Antibody Fv edits against a SHOCT-like domain-containing protein

Target, a SHOCT-like domain-containing protein: MKIIEVKDGSPIKGETEPMTEEQLQREYDFYIAESIIRMLQKEGKITEDERQKISALNRQKFSPKLAEIMS

Starting Fv, numbered sequentially along each chain: VH: QVQLVQSGAEVKKPGASVKVSCKASGYTFSLYPINWVRQATGQGLEWMGGMNLALDKVGYAQKFQGRVTMTTNTAISTAYMELSSLRSEDTAVYYCVRLSWEEGGPTILPWFDPWGQGTLVTVSS VL: QSVLTQPPSASGTPGQRVTISCSGSSSKIGNFFISWYQQLPGTAPKLLIYSNNKRPSGVPDRFSGSKSGTSASLAIGGLQSEDEADYYCAAIRLSGILILVFGGGTRLTVL

Here is the predicted structure of the unmutated complex.
Amino acid sequence: MKIIEVKDGSPIKGETEPMTEEQLQREYDFYIAESIIRMLQKEGKITEDERQKISALNRQKFSPKLAEIMS
Amino acid sequence: QVQLVQSGAEVKKPGASVKVSCKASGYTFSLYPINWVRQATGQGLEWMGGMNLALDKVGYAQKFQGRVTMTTNTAISTAYMELSSLRSEDTAVYYCVRLSWEEGGPTILPWFDPWGQGTLVTVSS
Amino acid sequence: QSVLTQPPSASGTPGQRVTISCSGSSSKIGNFFISWYQQLPGTAPKLLIYSNNKRPSGVPDRFSGSKSGTSASLAIGGLQSEDEADYYCAAIRLSGILILVFGGGTRLTVL
């Protein structure tokens, strides 16, 4: 379990840049899609290889700006 | 129906610890993150931290870093928040709340609902 | 200091339309999904608006939300005495996980 300290009010990379409502939506779509495939892998419903392939497709589909922060 | 039910009120002395539980029902517990929010009497809502089990991540607000620990027992669909080194200013109602989203569409829209009923923690000498 | 600023109080009379503002101290509120919560005394917050302007099932359409690049607003039309409550805006931010940031709250009085 990775522990993240969340600093109050501090911007993170990408958060201070203009985002369209569409790009904002894609950031959250990607976050949730990644959560789902990680749970499926933990449940043994997909392999780690399959998870990595789907994750790559998610990055292509959603074009997230914040993806490195979530990895 | 999705529901969060919290443990009962607690009275603590300064320097003690408290552990509040939040039992979830009606959904796949490990998929939907649980967050913790507190509210001192007559004051605003304050986010304390949240856990995403699927991503193996937990985040704590800087103010509580070092005093707060959030854990789960997935076998009984229960989340816990433990706050140590209690002070009088930690007297508050503590809420658990679930991150939720719409499924089945081309986009996913997140929100925080439902909330647990709240747990009053009183710290007094 | 709060990321989100709300007026501490608002008031109106039954039947009127009241708005409650929520502004970002860092000017980029447009980069967040904004939610609004109603809190009656002694109860947990109740979600009124999510994703800036969407109502969950069971919330009357006299509640509406909007967002611009510098602020968000909750509007309550056809004000009723049961609308007397505390109202909070909240931002969902992505910071390694999804986190929730609250405004200071607005106490609405129905005169």

All structures and effects on binding here were computed from predicted interfaces, not measured.

Step 1. Heavy-chain T107H changed a CDR-H3 threonine resting on target Gln25, and light-chain S95R a CDR-L3 serine that only grazed target Ile4, Val6, Ile12 and Ile69. Given these edits, the variant was expected to surpass the starting design in binding, and it became the reference. His107 kept Gln25 and hydrogen-bonded to target Asp29, while Arg95 lay against Val6 and Ile12. The longer reach of either side chain may have helped.

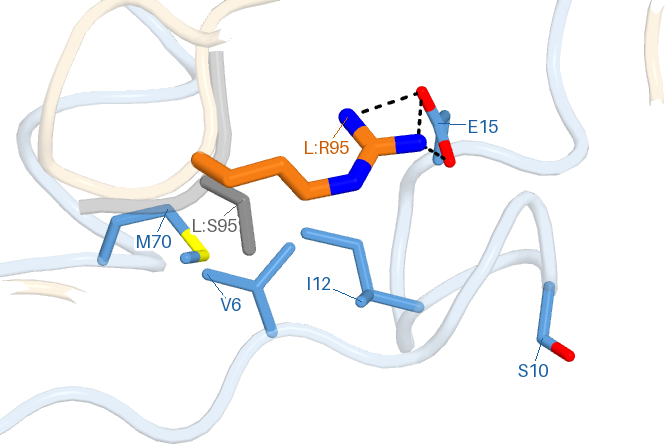
Light-chain S95R near target Val6, Ser10 and Ile12, with the old side chain gray, the new one orange and target residues blue. In every panel, a dashed line is a polar contact in that particular model; the discussion ignores those that don't recur across predictions.

Step 2. Heavy-chain W101L replaced a CDR-H3 tryptophan that sat against target Ile32. The edit weakened predicted binding and was dropped. Leu101 still met Ile32, but heavy-chain Leu31 lost target Ile36, and the heavy-chain Ile108 backbone lost its hydrogen bond to target Asp29. The broad indole probably supported neighboring contacts in a way leucine could not.

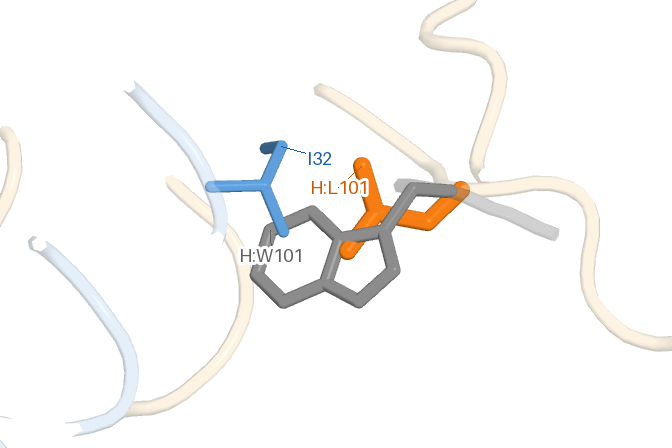
Heavy-chain W101L beside target Ile32.

Step 3. Heavy-chain H107S removed the histidine touching target Gln25 and Asp29, and light-chain F33Y added a hydroxyl to the CDR-L1 ring lying on target Tyr28. The predicted outcome for target engagement was a loss, so the reference stayed. Ser107 reached only Gln25. Tyr33 kept Tyr28, met target Leu24 and hydrogen-bonded to Gln25. Losing the bond to Asp29 was a plausible cost, though the tyrosine could also have been responsible.

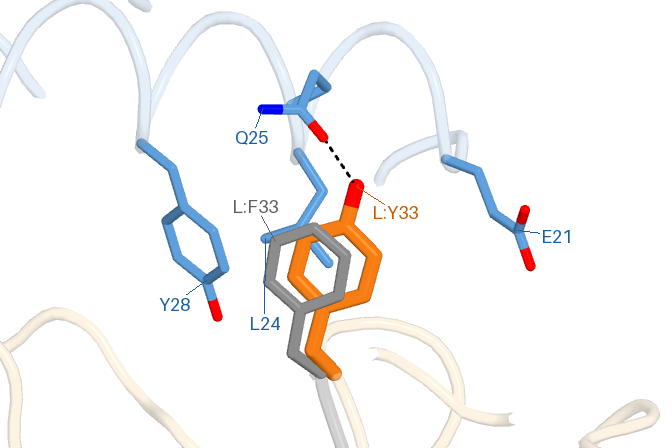
Light-chain F33Y among target Leu24, Gln25 and Tyr28.

Step 4. Heavy-chain P106T altered a CDR-H3 proline that skimmed target Asp29, and light-chain I99V shortened a CDR-L3 isoleucine touching target Val6. The variant was expected to fall short of the reference and was not kept. Both new residues made much the same contacts, although light-chain Arg95 slipped off Val6. Thinner cover of Val6 or a floppier loop without proline might have mattered, but the contacts gave no clear explanation.

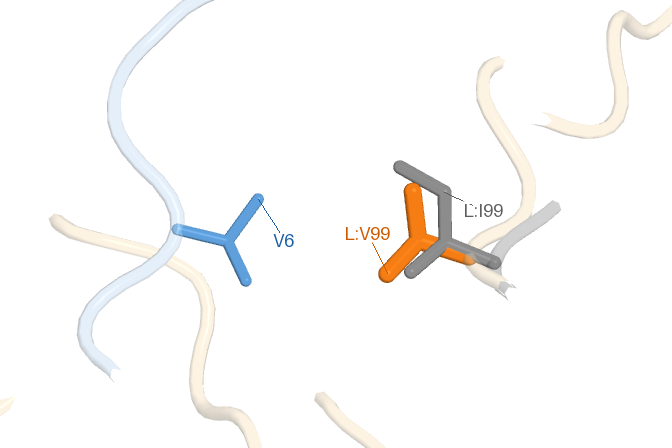
Light-chain I99V next to target Val6.

Step 5. Heavy-chain I108G removed a CDR-H3 side chain touching target Ile32, at a residue whose backbone hydrogen-bonded to target Gln25 and Asp29. Light-chain R95S reverted the arginine on target Val6 and Ile12. The edits left predicted binding about unchanged, and the reference stood. Gly108 kept the backbone bonds without Ile32, and Ser95 made only glancing contact. New hydrogen bonds from light-chain Asn31 to the target backbone at Glu15 and Glu17 may have offset the lost packing.

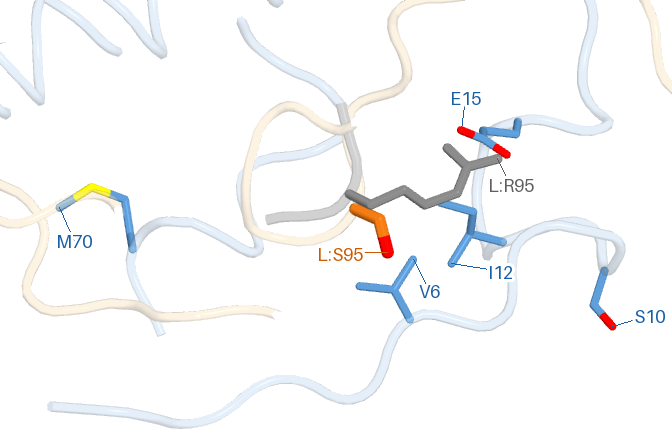
Light-chain R95S near target Val6, Ser10 and Ile12.

Step 6. Heavy-chain G59Y put a ring on a CDR-H2 glycine that brushed target Ile4 and Val6. Light-chain L94W enlarged a CDR-L3 leucine set against target Glu27, Tyr31 and Leu66. The computed result was poorer engagement, and both were discarded. Tyr59 pressed on Ile4 and Val6, and Trp94 traded Glu27 for target Met70. Light-chain Ile99 lost Val6, and light-chain Leu98 lost its backbone hydrogen bond to Tyr31, suggesting that the added bulk crowded CDR-L3.

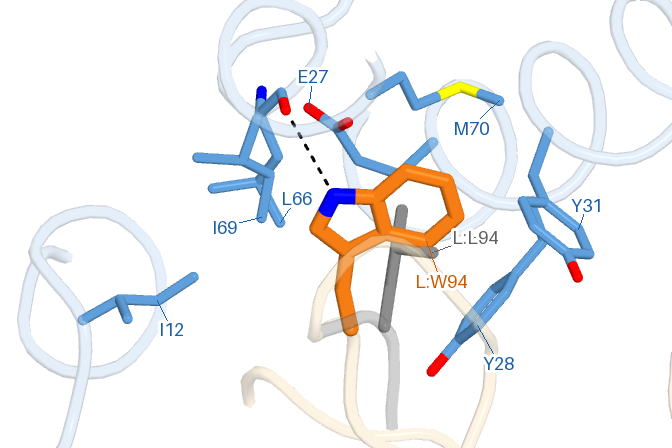
Light-chain L94W among target Glu27, Tyr31, Leu66 and Met70.

Step 7. Light-chain F33Y again changed the ring on target Tyr28, now with light-chain R93P at a CDR-L3 arginine that lightly touched target Gly9 and Tyr28. The variant was expected to fall far short of the reference and was dropped. It could not be placed reliably on the target. Since Tyr33 had still allowed a defined complex in step 3, distortion of CDR-L3 by proline was the likelier cause, though it was never tried alone.

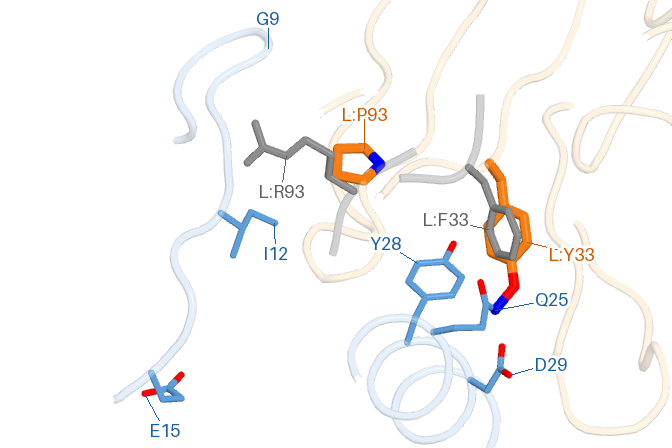
Light-chain F33Y and R93P near target Gly9, Gln25 and Tyr28.

Step 8. Heavy-chain T28N changed a CDR-H1 threonine at the fringe of target Glu43. Heavy-chain D56S changed a CDR-H2 aspartate that touched target Met1, paired backbones with target Lys2 and formed a salt bridge with target Lys42. The edits left modelled binding about the same and were not adopted. Asn28 hydrogen-bonded to Glu43, and Ser56 kept Met1 and Lys2 while hydrogen-bonding to Lys42. The charge seemed dispensable, unless Asn28 compensated for it.

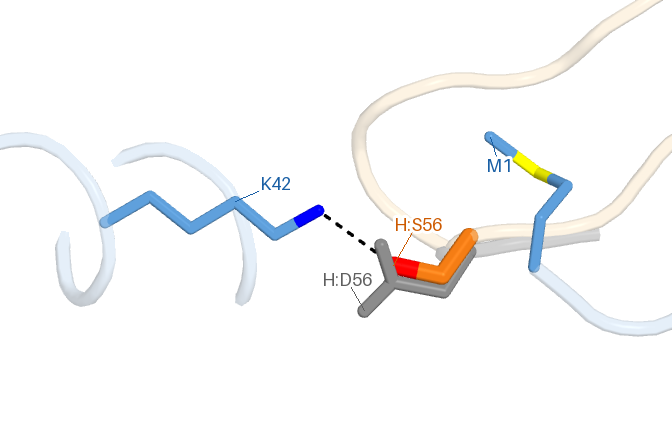
Heavy-chain D56S beside target Met1 and Lys42.

Step 9. Light-chain I92V trimmed a CDR-L3 residue whose backbone hydrogen-bonded to target Tyr28. The predicted outcome was no real change, and Ile92 stayed. Val92 kept the bond, presumably because a main-chain interaction could tolerate one similar β-branched side chain in place of another.

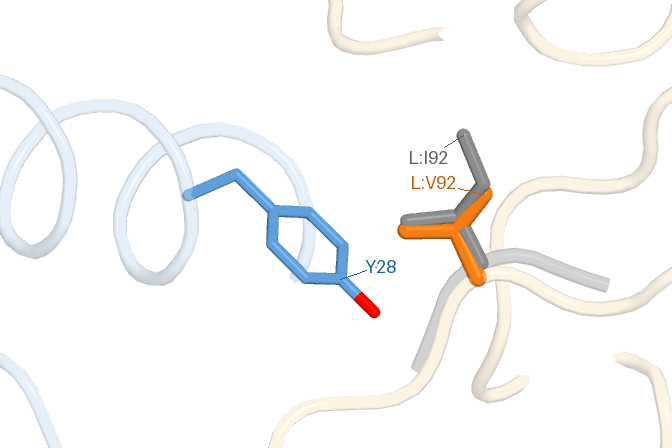
Light-chain I92V next to target Tyr28.

Step 10. Heavy-chain L31F enlarged a CDR-H1 leucine on target Ile36 and Met39, and heavy-chain I108L reshaped the isoleucine on target Ile32. The variant was expected to roughly equal the reference, which was retained. Phe31 left Ile36 for target Met39, Leu40 and Glu43. Leu108 lay along target Asp29, Ile32 and Ala33, keeping its backbone bond to Asp29 but losing that to target Gln25. Gains and losses apparently balanced.

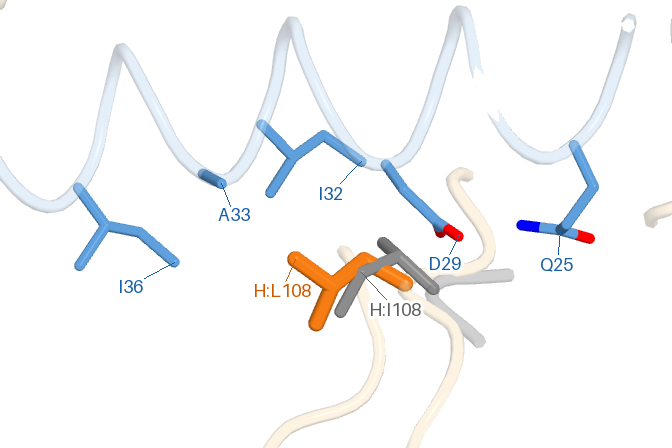
Heavy-chain I108L along target Asp29, Ile32 and Ala33.

Step 11. Heavy-chain L99R and L109E placed charges in CDR-H3, where Leu99 had no consistent target contact and Leu109 just reached target Gln25. The edits greatly weakened predicted binding and were rejected. No dependable arrangement of the complex emerged, so contacts could not explain the loss. One or both leucines may have shaped the loop through hydrophobic packing within the antibody.

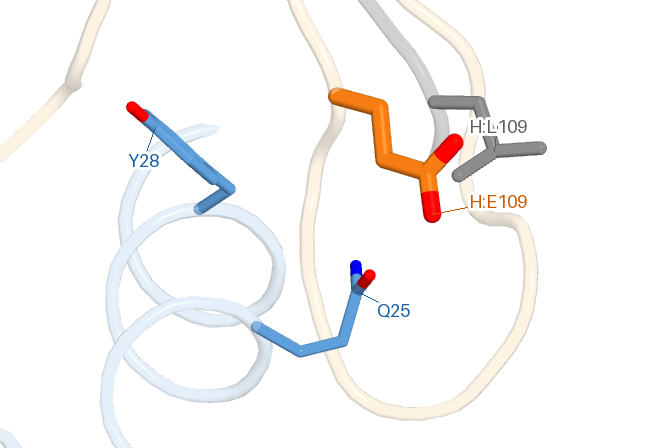
Heavy-chain L109E near target Gln25 and Tyr28, with the variant overlaid on the reference pose.

Step 12. Heavy-chain S30Y changed a CDR-H1 serine on target Met39, and heavy-chain G59K the glycine beside target Ile4 and Val6. The predicted effect on engagement was a loss, and neither was kept. Tyr30 kept Met39 and hydrogen-bonded to target Glu43, while Lys59 found no stable partner. The antibody shifted, and heavy-chain Trp47, Met51 and Ala54 lost target Val6, Met1 and Met39, respectively. Together with step 6, this suggested little room at position 59, though neither step isolated it.

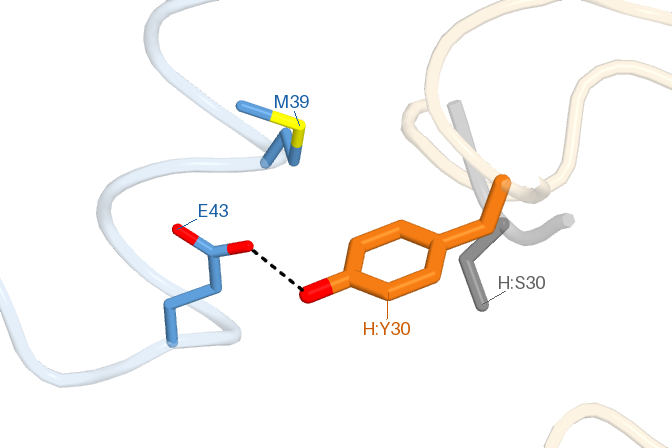
Heavy-chain S30Y beside target Met39 and Glu43.

Step 13. Light-chain F33G removed the ring lying on target Tyr28. Given this edit, the variant was expected to bind far less well than the reference, and Phe33 stayed. The prediction no longer settled on a credible binding position. The ring probably anchored CDR-L1 on the target helix, and glycine may also have loosened the loop.

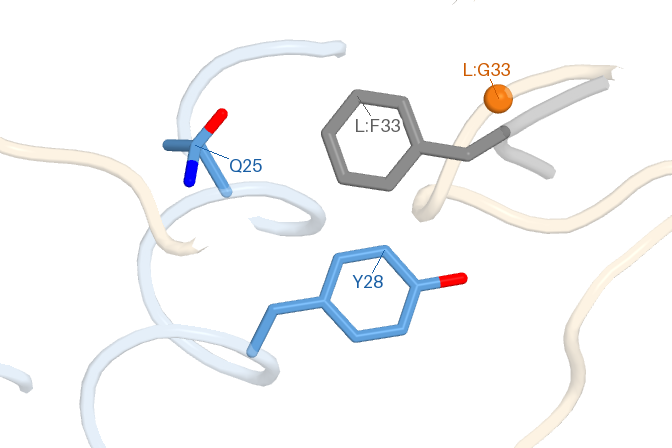
Light-chain F33G near target Gln25 and Tyr28, with the variant overlaid on the reference pose.

Step 14. Light-chain R93E reversed a charge on the margins of target Gly9 and Tyr28, and light-chain R95I replaced the arginine on target Val6 and Ile12. The edits left predicted binding essentially unchanged and were not carried forward. Glu93 grazed Ile12 and Tyr28, and Ile95 held Val6 while light-chain Ile99 lost it. Neither positive charge appeared necessary, which fitted a backbone explanation for step 7.

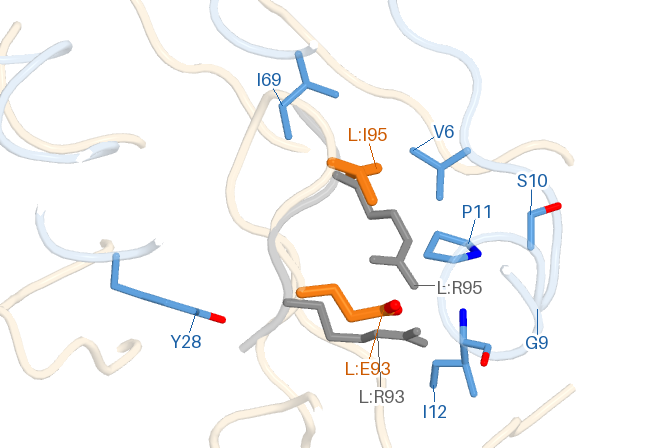
Light-chain R93E and R95I near target Val6, Ile12 and Tyr28.

Step 15. Heavy-chain K57Q neutralized a CDR-H2 lysine resting on target Ile4. The predicted outcome was an improvement in engagement, and the variant became the reference. Gln57 kept Ile4 and hydrogen-bonded to target Tyr31, while light-chain Leu98 gave up its backbone bond to that tyrosine. A neutral amide probably suited this partly hydrophobic spot better than a charge, which is costly to shield from water.

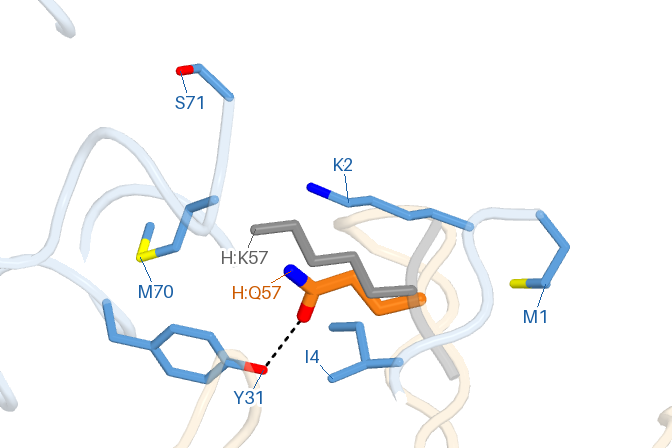
Heavy-chain K57Q between target Ile4 and Tyr31.

Step 16. Heavy-chain I108F enlarged the isoleucine on target Asp29 and Ile32, and light-chain I97L changed a CDR-L3 residue loosely touching target Ile4, Val6 and Tyr31. The variant was expected to surpass the reference, and both edits were kept. Phe108 preserved the backbone bonds to target Gln25 and Asp29 and extended over target Ala33 and Ile36, while Leu97 settled against Ile4 and Tyr31. Fuller hydrophobic coverage likely helped, but the credit could not be divided.

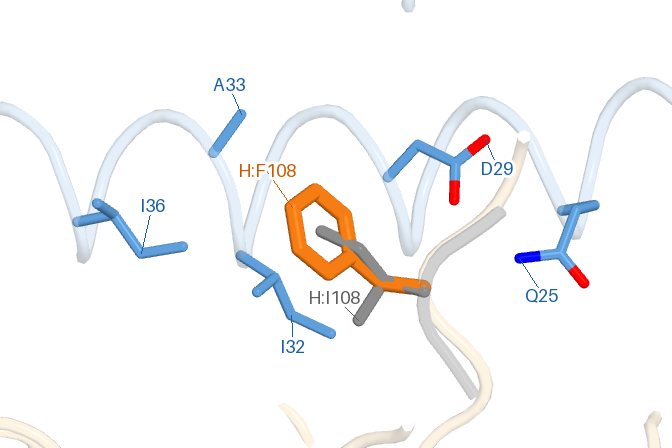
Heavy-chain I108F along target Asp29, Ile32, Ala33 and Ile36.

The best design carried heavy-chain K57Q, T107H and I108F with light-chain S95R and I97L. It was predicted to bind far better than the start, with moderate confidence in the modelled interface.

Final Fv: VH: QVQLVQSGAEVKKPGASVKVSCKASGYTFSLYPINWVRQATGQGLEWMGGMNLALDQVGYAQKFQGRVTMTTNTAISTAYMELSSLRSEDTAVYYCVRLSWEEGGPHFLPWFDPWGQGTLVTVSS VL: QSVLTQPPSASGTPGQRVTISCSGSSSKIGNFFISWYQQLPGTAPKLLIYSNNKRPSGVPDRFSGSKSGTSASLAIGGLQSEDEADYYCAAIRLRGLLILVFGGGTRLTVL

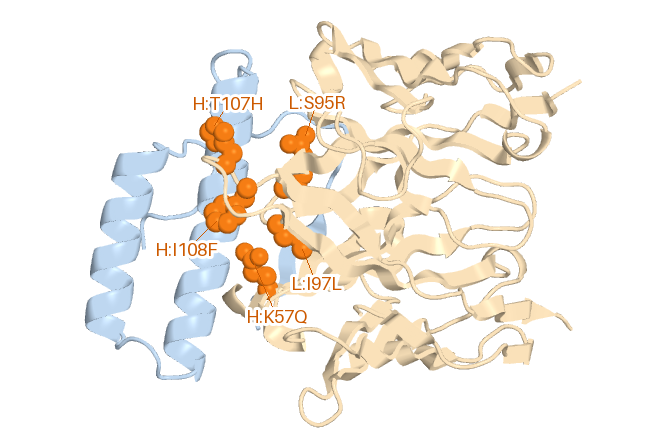
The final complex, with the target pale blue, the antibody pale orange and side chains that differ from the start as orange spheres.

The predictions favored a binder that held both the target's N-terminal strand and the helix from Gln25 to Lys42. Heavy-chain residues 56, 58, 60 and 62 paired backbones with target Lys2, Ile4 and Val6, and neutral glutamine at heavy-chain 57 linked target Ile4 and Tyr31. On the helix, single edits supported a ring at light-chain 33 against target Tyr28 and tryptophan at heavy-chain 101 against target Ile32. Paired edits pointed less firmly to histidine at heavy-chain 107 for target Asp29, phenylalanine at heavy-chain 108 over target Ile32 to Ile36, and leucine at light-chain 97 by target Ile4 and Tyr31. Light-chain 93 and 95 did not appear to need a positive charge.

The predictions disfavored shrinking the rings at light-chain 33 and heavy-chain 101. On evidence from paired edits, they also argued against charges at heavy-chain 99 and 109, proline at light-chain 93, and added bulk at heavy-chain 59 or light-chain 94.